Designing a minibinder against tRNA 2-thiouridine synthesizing protein A

The target is tRNA 2-thiouridine synthesizing protein A from Actinomycetes, and the binder is a 94-residue miniprotein.

Target sequence: MIELDCRGQKCPLPVIRLAQNIGRAEIGDVVRVLADDPAAANDIPAWCRMKKQEFVGSPAPHTFDVRRLS

Starting binder: MSKKKLKEEYEKILEKLLELLEEMEEELKEHPELEEVVIEMDGDEITIEDYFEFLRDQPEMVKTSEDPEETFERFVEAFETIYKIFKKALEENS

The site spans two target helices and a nearby loop. The loop holds Cys11 and Pro12, one helix presents Val15, Ile16, Arg17 and Gln20, and the other includes Asn42, Asp43, Ala46, Arg49, Met50 and Lys51. All structures and binding effects described here are computed predictions, not measurements. Each variant mutates the binder and is compared with the parent, the best design so far.

1. Y51V changes a tyrosine in the binder's second helix that rests against target Pro12 and Ile16. In the computational screen, it is predicted to weaken binding. Valine only grazes Ile16, and binder Thr64 loses its packing against target Arg49 and Met50. The shorter side chain probably cannot cover this nonpolar patch.

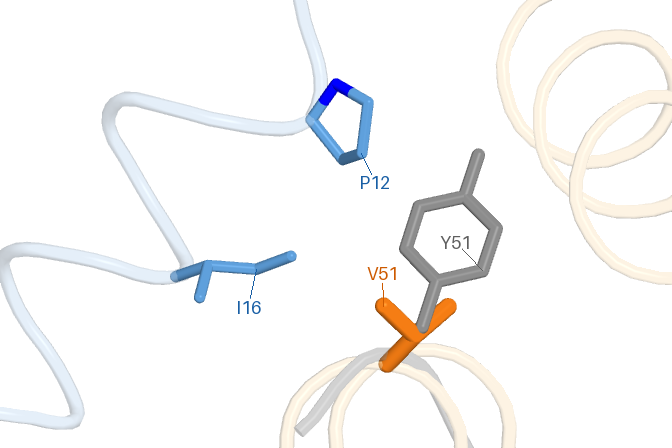
Y51V beside target Pro12 and Ile16, with the old side chain in gray, the new one in orange and target residues in blue. Here and below, any dashes link polar atoms that lie close in one sampled model; a bond that most other predictions lack is treated as absent in the text.

2. F54V alters a ring on the same helix that covers target Pro12, Val15 and Ile16. With this mutation, predicted affinity falls sharply. Valine keeps Val15 and Ile16 but gives up Pro12, and binder Thr64 again loosens. Binder Ala78 picks up Pro12, but apparently cannot replace the surface an aromatic ring buries.

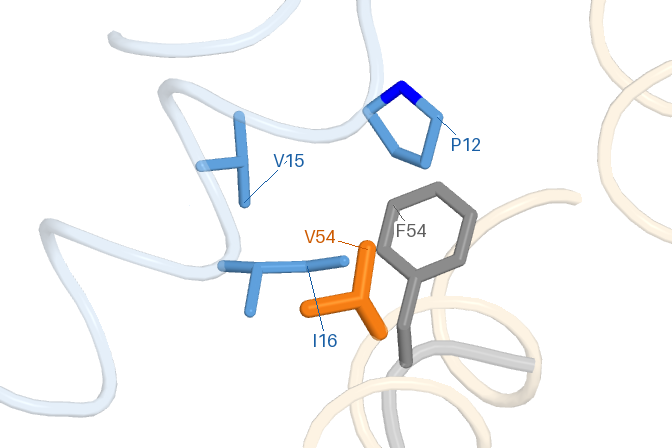
F54V with target Pro12, Val15 and Ile16.

3. T71A replaces a threonine in the third helix that hydrogen-bonds to target Asn42. The predicted outcome is no real change in binding. Alanine makes no lasting contact, while binder Glu53 gains a salt bridge to target Lys51. The hydrogen bond seems dispensable, perhaps because binder Ser65 and Asp67 also hold Asn42. Binder Thr64 loosens here too, so that alone is a poor explanation for the earlier losses.

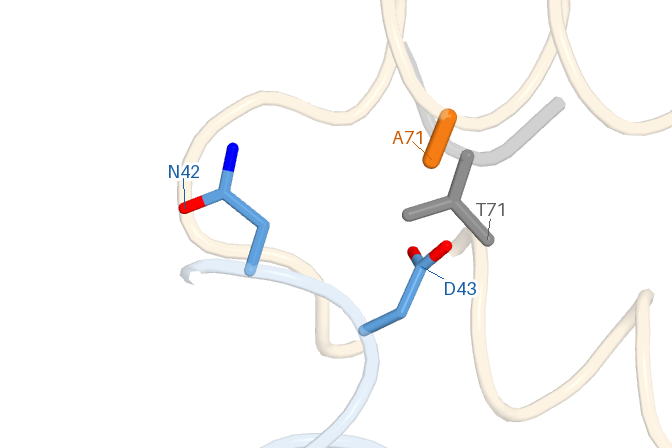
T71A with target Asn42 and Asp43.

4. E66Y changes a loop glutamate that forms a salt bridge with target Arg49. The modelled interface is likely as good as the parent's. Tyrosine lies against Arg49 and hydrogen-bonds to it, and its backbone bonds to target Asn42. Either these contacts offset the lost charge pair, or that pair contributes little.

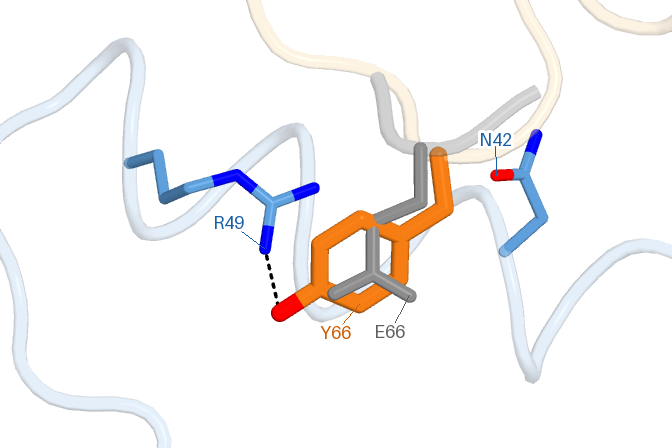
E66Y with target Asn42 and Arg49.

5. D57R reverses the charge of a second-helix residue that touches target Met50 and pairs with target Lys51. I'd call it a heavy loser for predicted binding. Arginine still reaches Met50 but brings a positive charge close to Lys51. Trading attraction for repulsion is the likely cause.

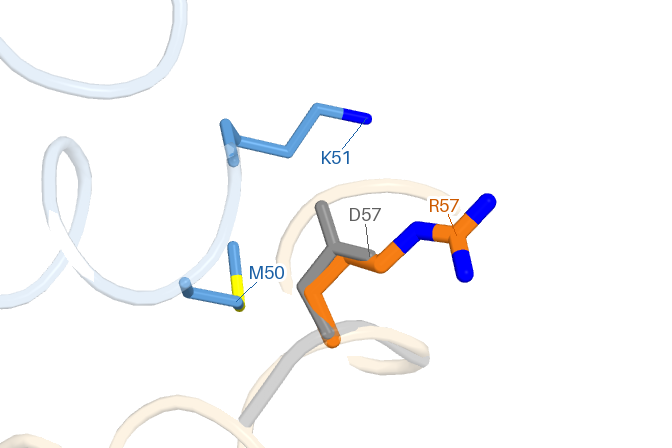
D57R with target Met50 and Lys51.

6. T71D returns to the threonine that bonds to target Asn42. Per the model, it probably lowers affinity. Aspartate loses that bond and sits near target Asp43, while binder Met61 lets go of target Trp47 and binder Thr64 loses hydrogen bonds. Since alanine is tolerated here, repulsion between the two acids is a better explanation than the missing bond to Asn42.

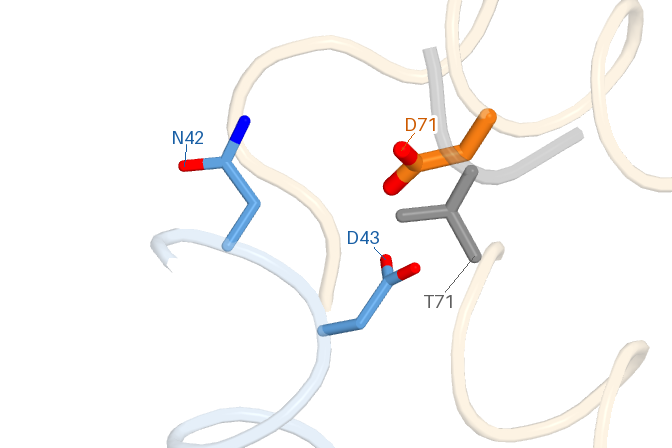
T71D with target Asn42 and Asp43.

7. F54W and M61R come together in the second helix. Binder Phe54 covers target Pro12, Val15 and Ile16, and binder Met61 nestles among target Asp43, Ala46, Trp47 and Met50. The screen predicts essentially unchanged binding. Tryptophan keeps the ring's contacts and adds target Cys11. Arginine forms a salt bridge with Asp43 and touches Ala46, but gives up Trp47 and Met50. Gains and losses may cancel, though the pair does not separate them.

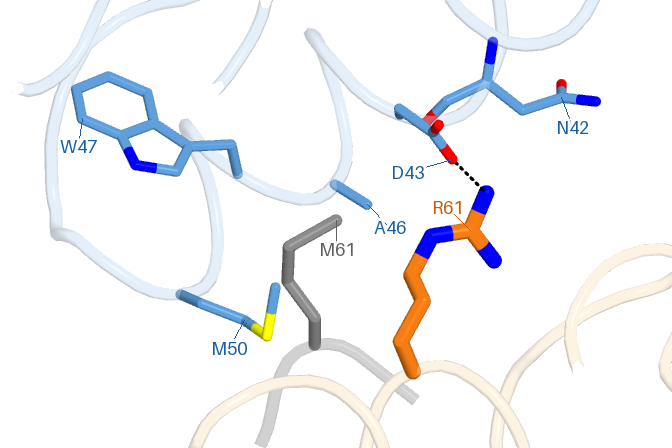
M61R with target Asn42, Asp43, Ala46, Trp47 and Met50.

8. S65K replaces a loop serine that hydrogen-bonds to target Asn42. With lysine there, computed affinity falls. It forms a salt bridge with target Asp43, but the bond to Asn42 goes, as do several contacts of neighboring binder Thr64. A small polar side chain may simply fit this loop better than a long charged one.

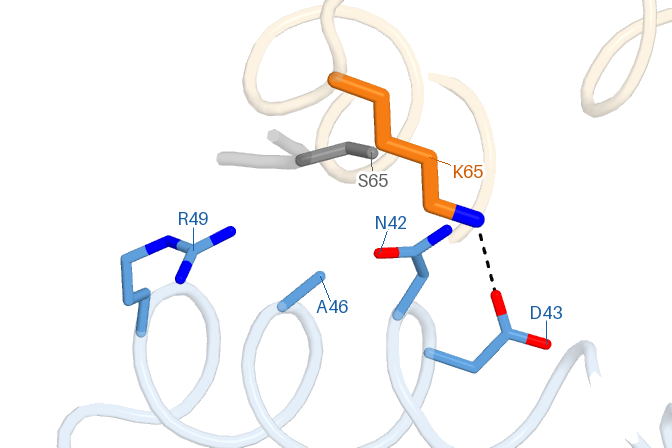
S65K with target Asn42, Asp43, Ala46 and Arg49.

9. F54Y and M61D revisit the ring over target Pro12, Val15 and Ile16 and the methionine among target Asp43, Ala46, Trp47 and Met50. The outcome is a predicted loss of binding. Tyrosine retains the ring's contacts and adds a hydrogen bond to Asp43. Aspartate pairs with target Arg49 but abandons all of methionine's packing. That lost packing is the likelier cause, although neither mutation is tested alone.

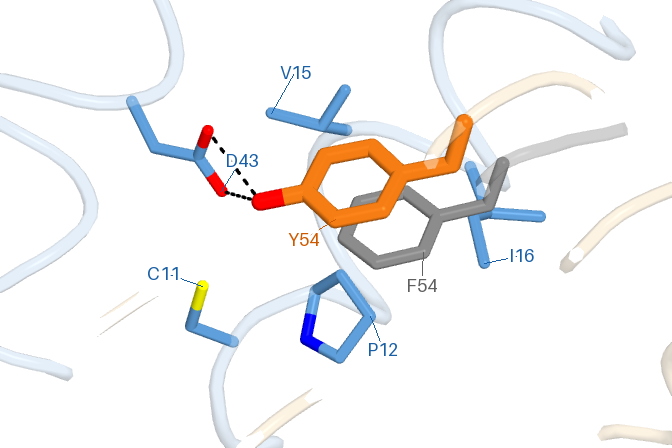
F54Y with target Cys11, Pro12, Val15, Ile16 and Asp43.

10. E45K reverses a charge in the binder's second strand, at a position with no stable target contact. The modelled interface is likely better than the parent's. The backbone of Lys45 bonds to target Gln20, and binder Glu40, Asp44 and Ile46 gain contacts with target Leu13, Asn21 and Arg17, respectively. Binder Asp42 leaves target Gln9 and Lys10. The benefit appears to come from resettling the strands, since the lysine side chain has no partner. This variant becomes the parent.

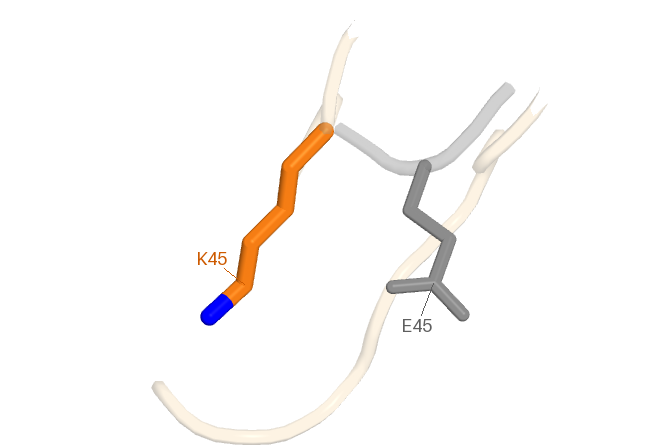
E45K, with no target residue near enough to be drawn.

11. D50I changes a second-helix aspartate that hydrogen-bonds to target Gln20. I'd call it a major loser in predicted binding. The model finds no reliable placement for this variant, so its contacts cannot be read. Isoleucine cannot accept a hydrogen bond, which suggests that the polar link to Gln20 helps position the binder.

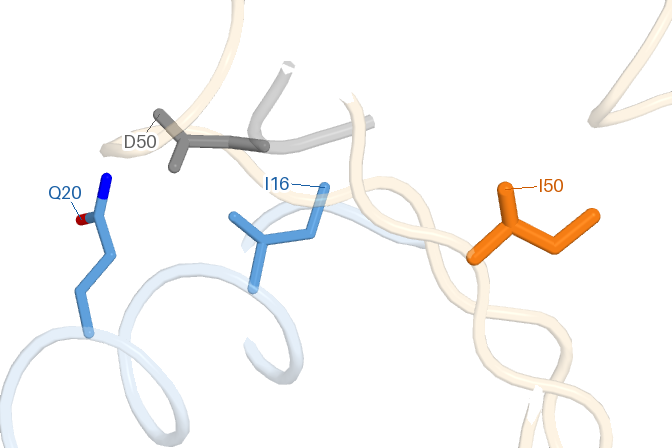
D50I with target Ile16 and Gln20, the variant superimposed on the parent's pose.

12. M41A trims a first-strand methionine that has no lasting hold on the target. Per the model, it probably boosts affinity. Alanine makes no contact either, but binder Glu70 gains a hydrogen bond to target Asn42, while also nearing the like charge of target Asp43. The effect looks indirect, and the contacts do not fully explain it. M41A is carried forward alongside E45K.

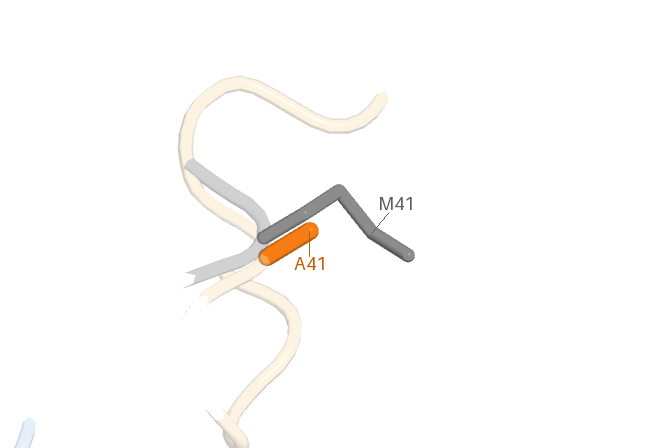
M41A, with no target residue close enough to show.

13. E70P replaces that third-helix glutamate, bonded to target Asn42 and close to target Asp43. In the screen, it is predicted to weaken binding greatly. Proline hardly reaches Asn42, and binder Ser65 and Glu66 lose their links to target Asn42 and Arg49. Proline's rigid backbone may distort the helix and the preceding loop, outweighing any relief from repulsion.

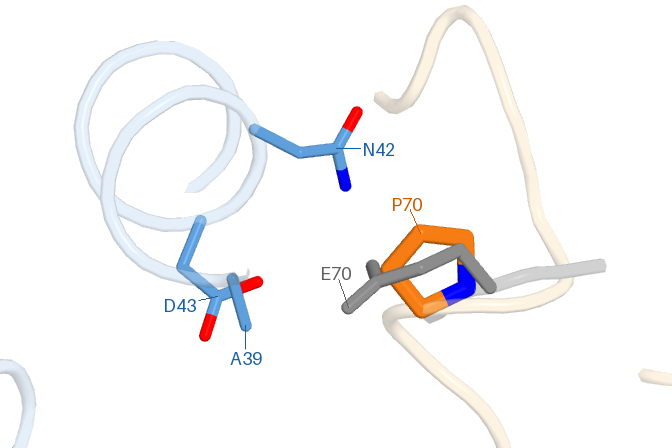
E70P with target Ala39, Asn42 and Asp43.

14. E60L changes a second-helix glutamate that leans on target Met50. With leucine in place, predicted affinity drops steeply. Leucine touches Met50 too, and the binder's strand region shifts, exchanging some contacts with target Leu13 and Arg17 for others. These changes do not explain the size of the loss, though negative charge near target Lys51 may matter.

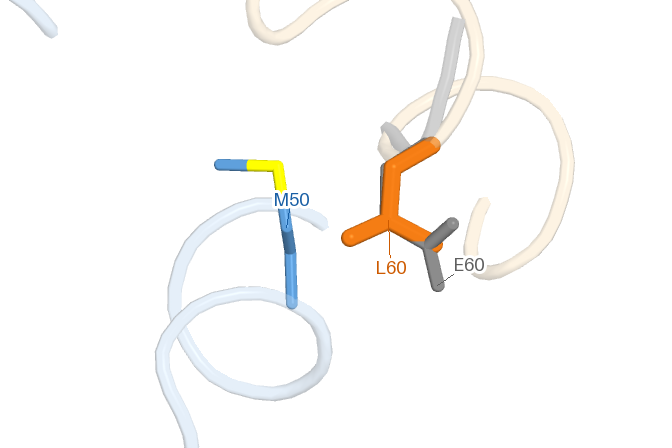
E60L with target Met50.

15. E40F and M61R alter a first-strand glutamate touching target Leu13 and the methionine among target Asp43, Ala46, Trp47 and Met50. The computed outcome is a loss of binding. Phenylalanine finds no steady partner. Arginine pairs with Asp43 and keeps Ala46 and Met50 but not Trp47, and binder Thr64 loses hydrogen bonds. M61R also appears in a neutral variant, so the loss cannot be pinned on it alone.

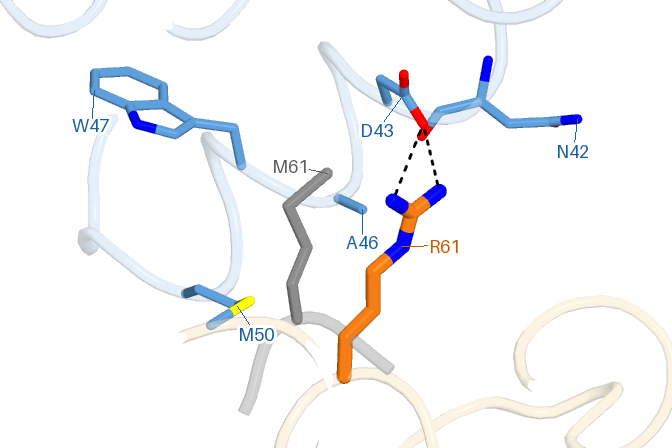
M61R with target Asn42, Asp43, Ala46, Trp47 and Met50.

16. H31N and E66A change two loop residues, a histidine with no stable target contact and the glutamate paired with target Arg49. The predicted interface likely improves on the parent's. Asparagine makes no contact, and alanine only brushes target Asn42 and Arg49. Binder Ile39 takes over target Leu13 from Glu40, while binder Ala41 packs against target Arg17 and binder Asp42 pairs with it. The same shift accompanies E60L, so it cannot explain the gain by itself. Neither mutation can be credited separately, and both enter the parent.

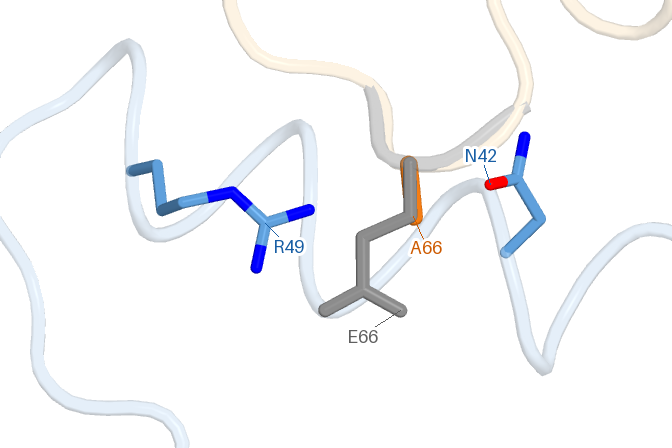
E66A with target Asn42 and Arg49.

17. D44L and A78N replace a second-strand aspartate linked to target Arg17 and Asn21 and a third-helix alanine touching target Pro12. I'd call the pair neutral for predicted binding. Leucine lies against target Gln9, Leu13 and Arg17, and asparagine keeps Pro12. Binder Asp42 also loses its salt bridge to Arg17. New packing may compensate for the polar links, suggesting that this edge accepts more than one arrangement. The parent stays.

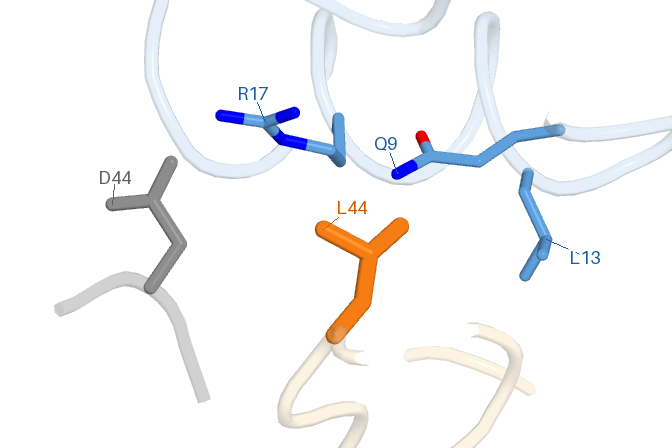
D44L with target Gln9, Leu13 and Arg17, the parent superimposed on the variant's pose.

18. D57N and E60R change the two acids touching target Met50, the first of which also pairs with target Lys51. Per the model, they probably lower affinity. Both new residues keep Met50, and arginine bonds to its backbone. However, the salt bridge disappears and arginine sits close to Lys51. The effects are not separable, but they fit D57R and E60L in suggesting a preference for negative charge here.

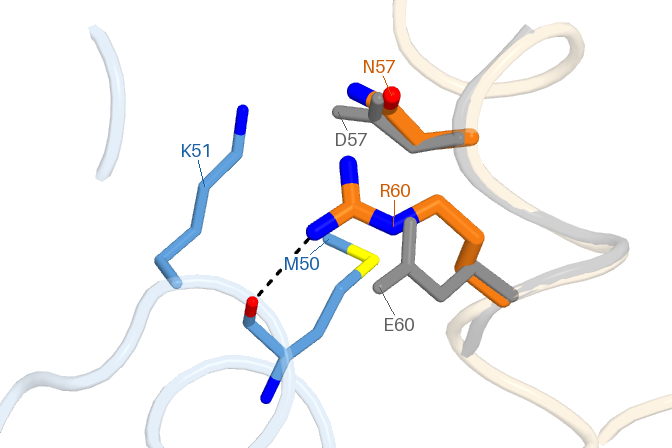
D57N and E60R with target Met50 and Lys51.

19. Q58F replaces a second-helix glutamine with no persistent target contact. The screen predicts much weaker binding. Phenylalanine makes no contact either, while binder Ile39, Ala41 and Asp42 lose their hold on target Leu13 and Arg17. The bulky ring may disturb the binder's own packing, but the contacts leave the cause uncertain.

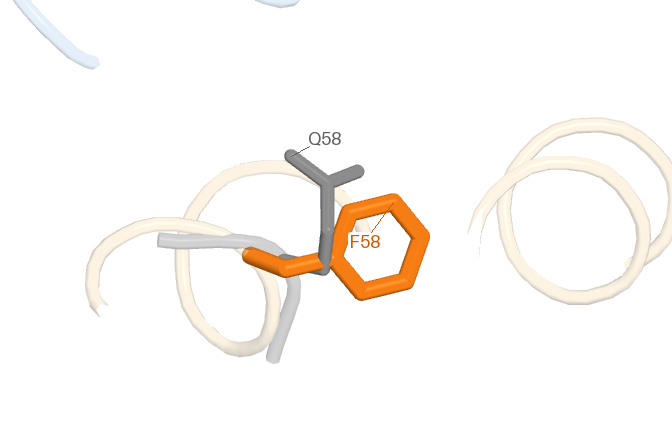
Q58F, with no target residue within drawing range.

The best design overall is variant 16, carrying H31N, M41A, E45K and E66A. It is predicted to bind far better than the starting design, with a confidently modelled interface.

Final binder: MSKKKLKEEYEKILEKLLELLEEMEEELKENPELEEVVIEADGDKITIEDYFEFLRDQPEMVKTSADPEETFERFVEAFETIYKIFKKALEENS

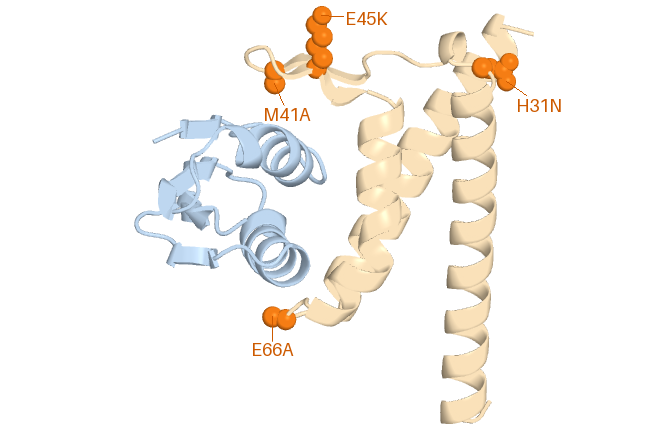
The final complex, with the target in pale blue, the binder in pale orange and the side chains that differ from the start as orange spheres.

The predictions favor large aromatic side chains at binder positions 51 and 54, covering the target's patch of Pro12, Val15 and Ile16. Valine falls short at both. Binder Met61 suits the surface around target Ala46, Trp47 and Met50, and no variant with a charged replacement improves on it. Around these nonpolar contacts, the predictions favor binder Asp50 facing target Gln20, acids at binder positions 57 and 60 near target Met50 and Lys51, and binder Ser65 and Glu70 bonding to target Asn42.

The binder's strands meet target Leu13 and Arg17 and seem more adaptable. The favored design combines alanine at 41 with lysine at 45, both introduced where the old side chain had no steady target contact, so positions beside the interface deserve attention. The salt bridge from binder position 66 and the hydrogen bond from position 71 appear optional.

The predictions argue against positive charge near target Lys51, an acid at binder position 71 beside target Asp43, lysine at 65, proline at 70, and the hydrophobic replacements tried at 50, 58 and 60. A new salt bridge is no guarantee of better predicted binding when it costs existing packing or hydrogen bonds.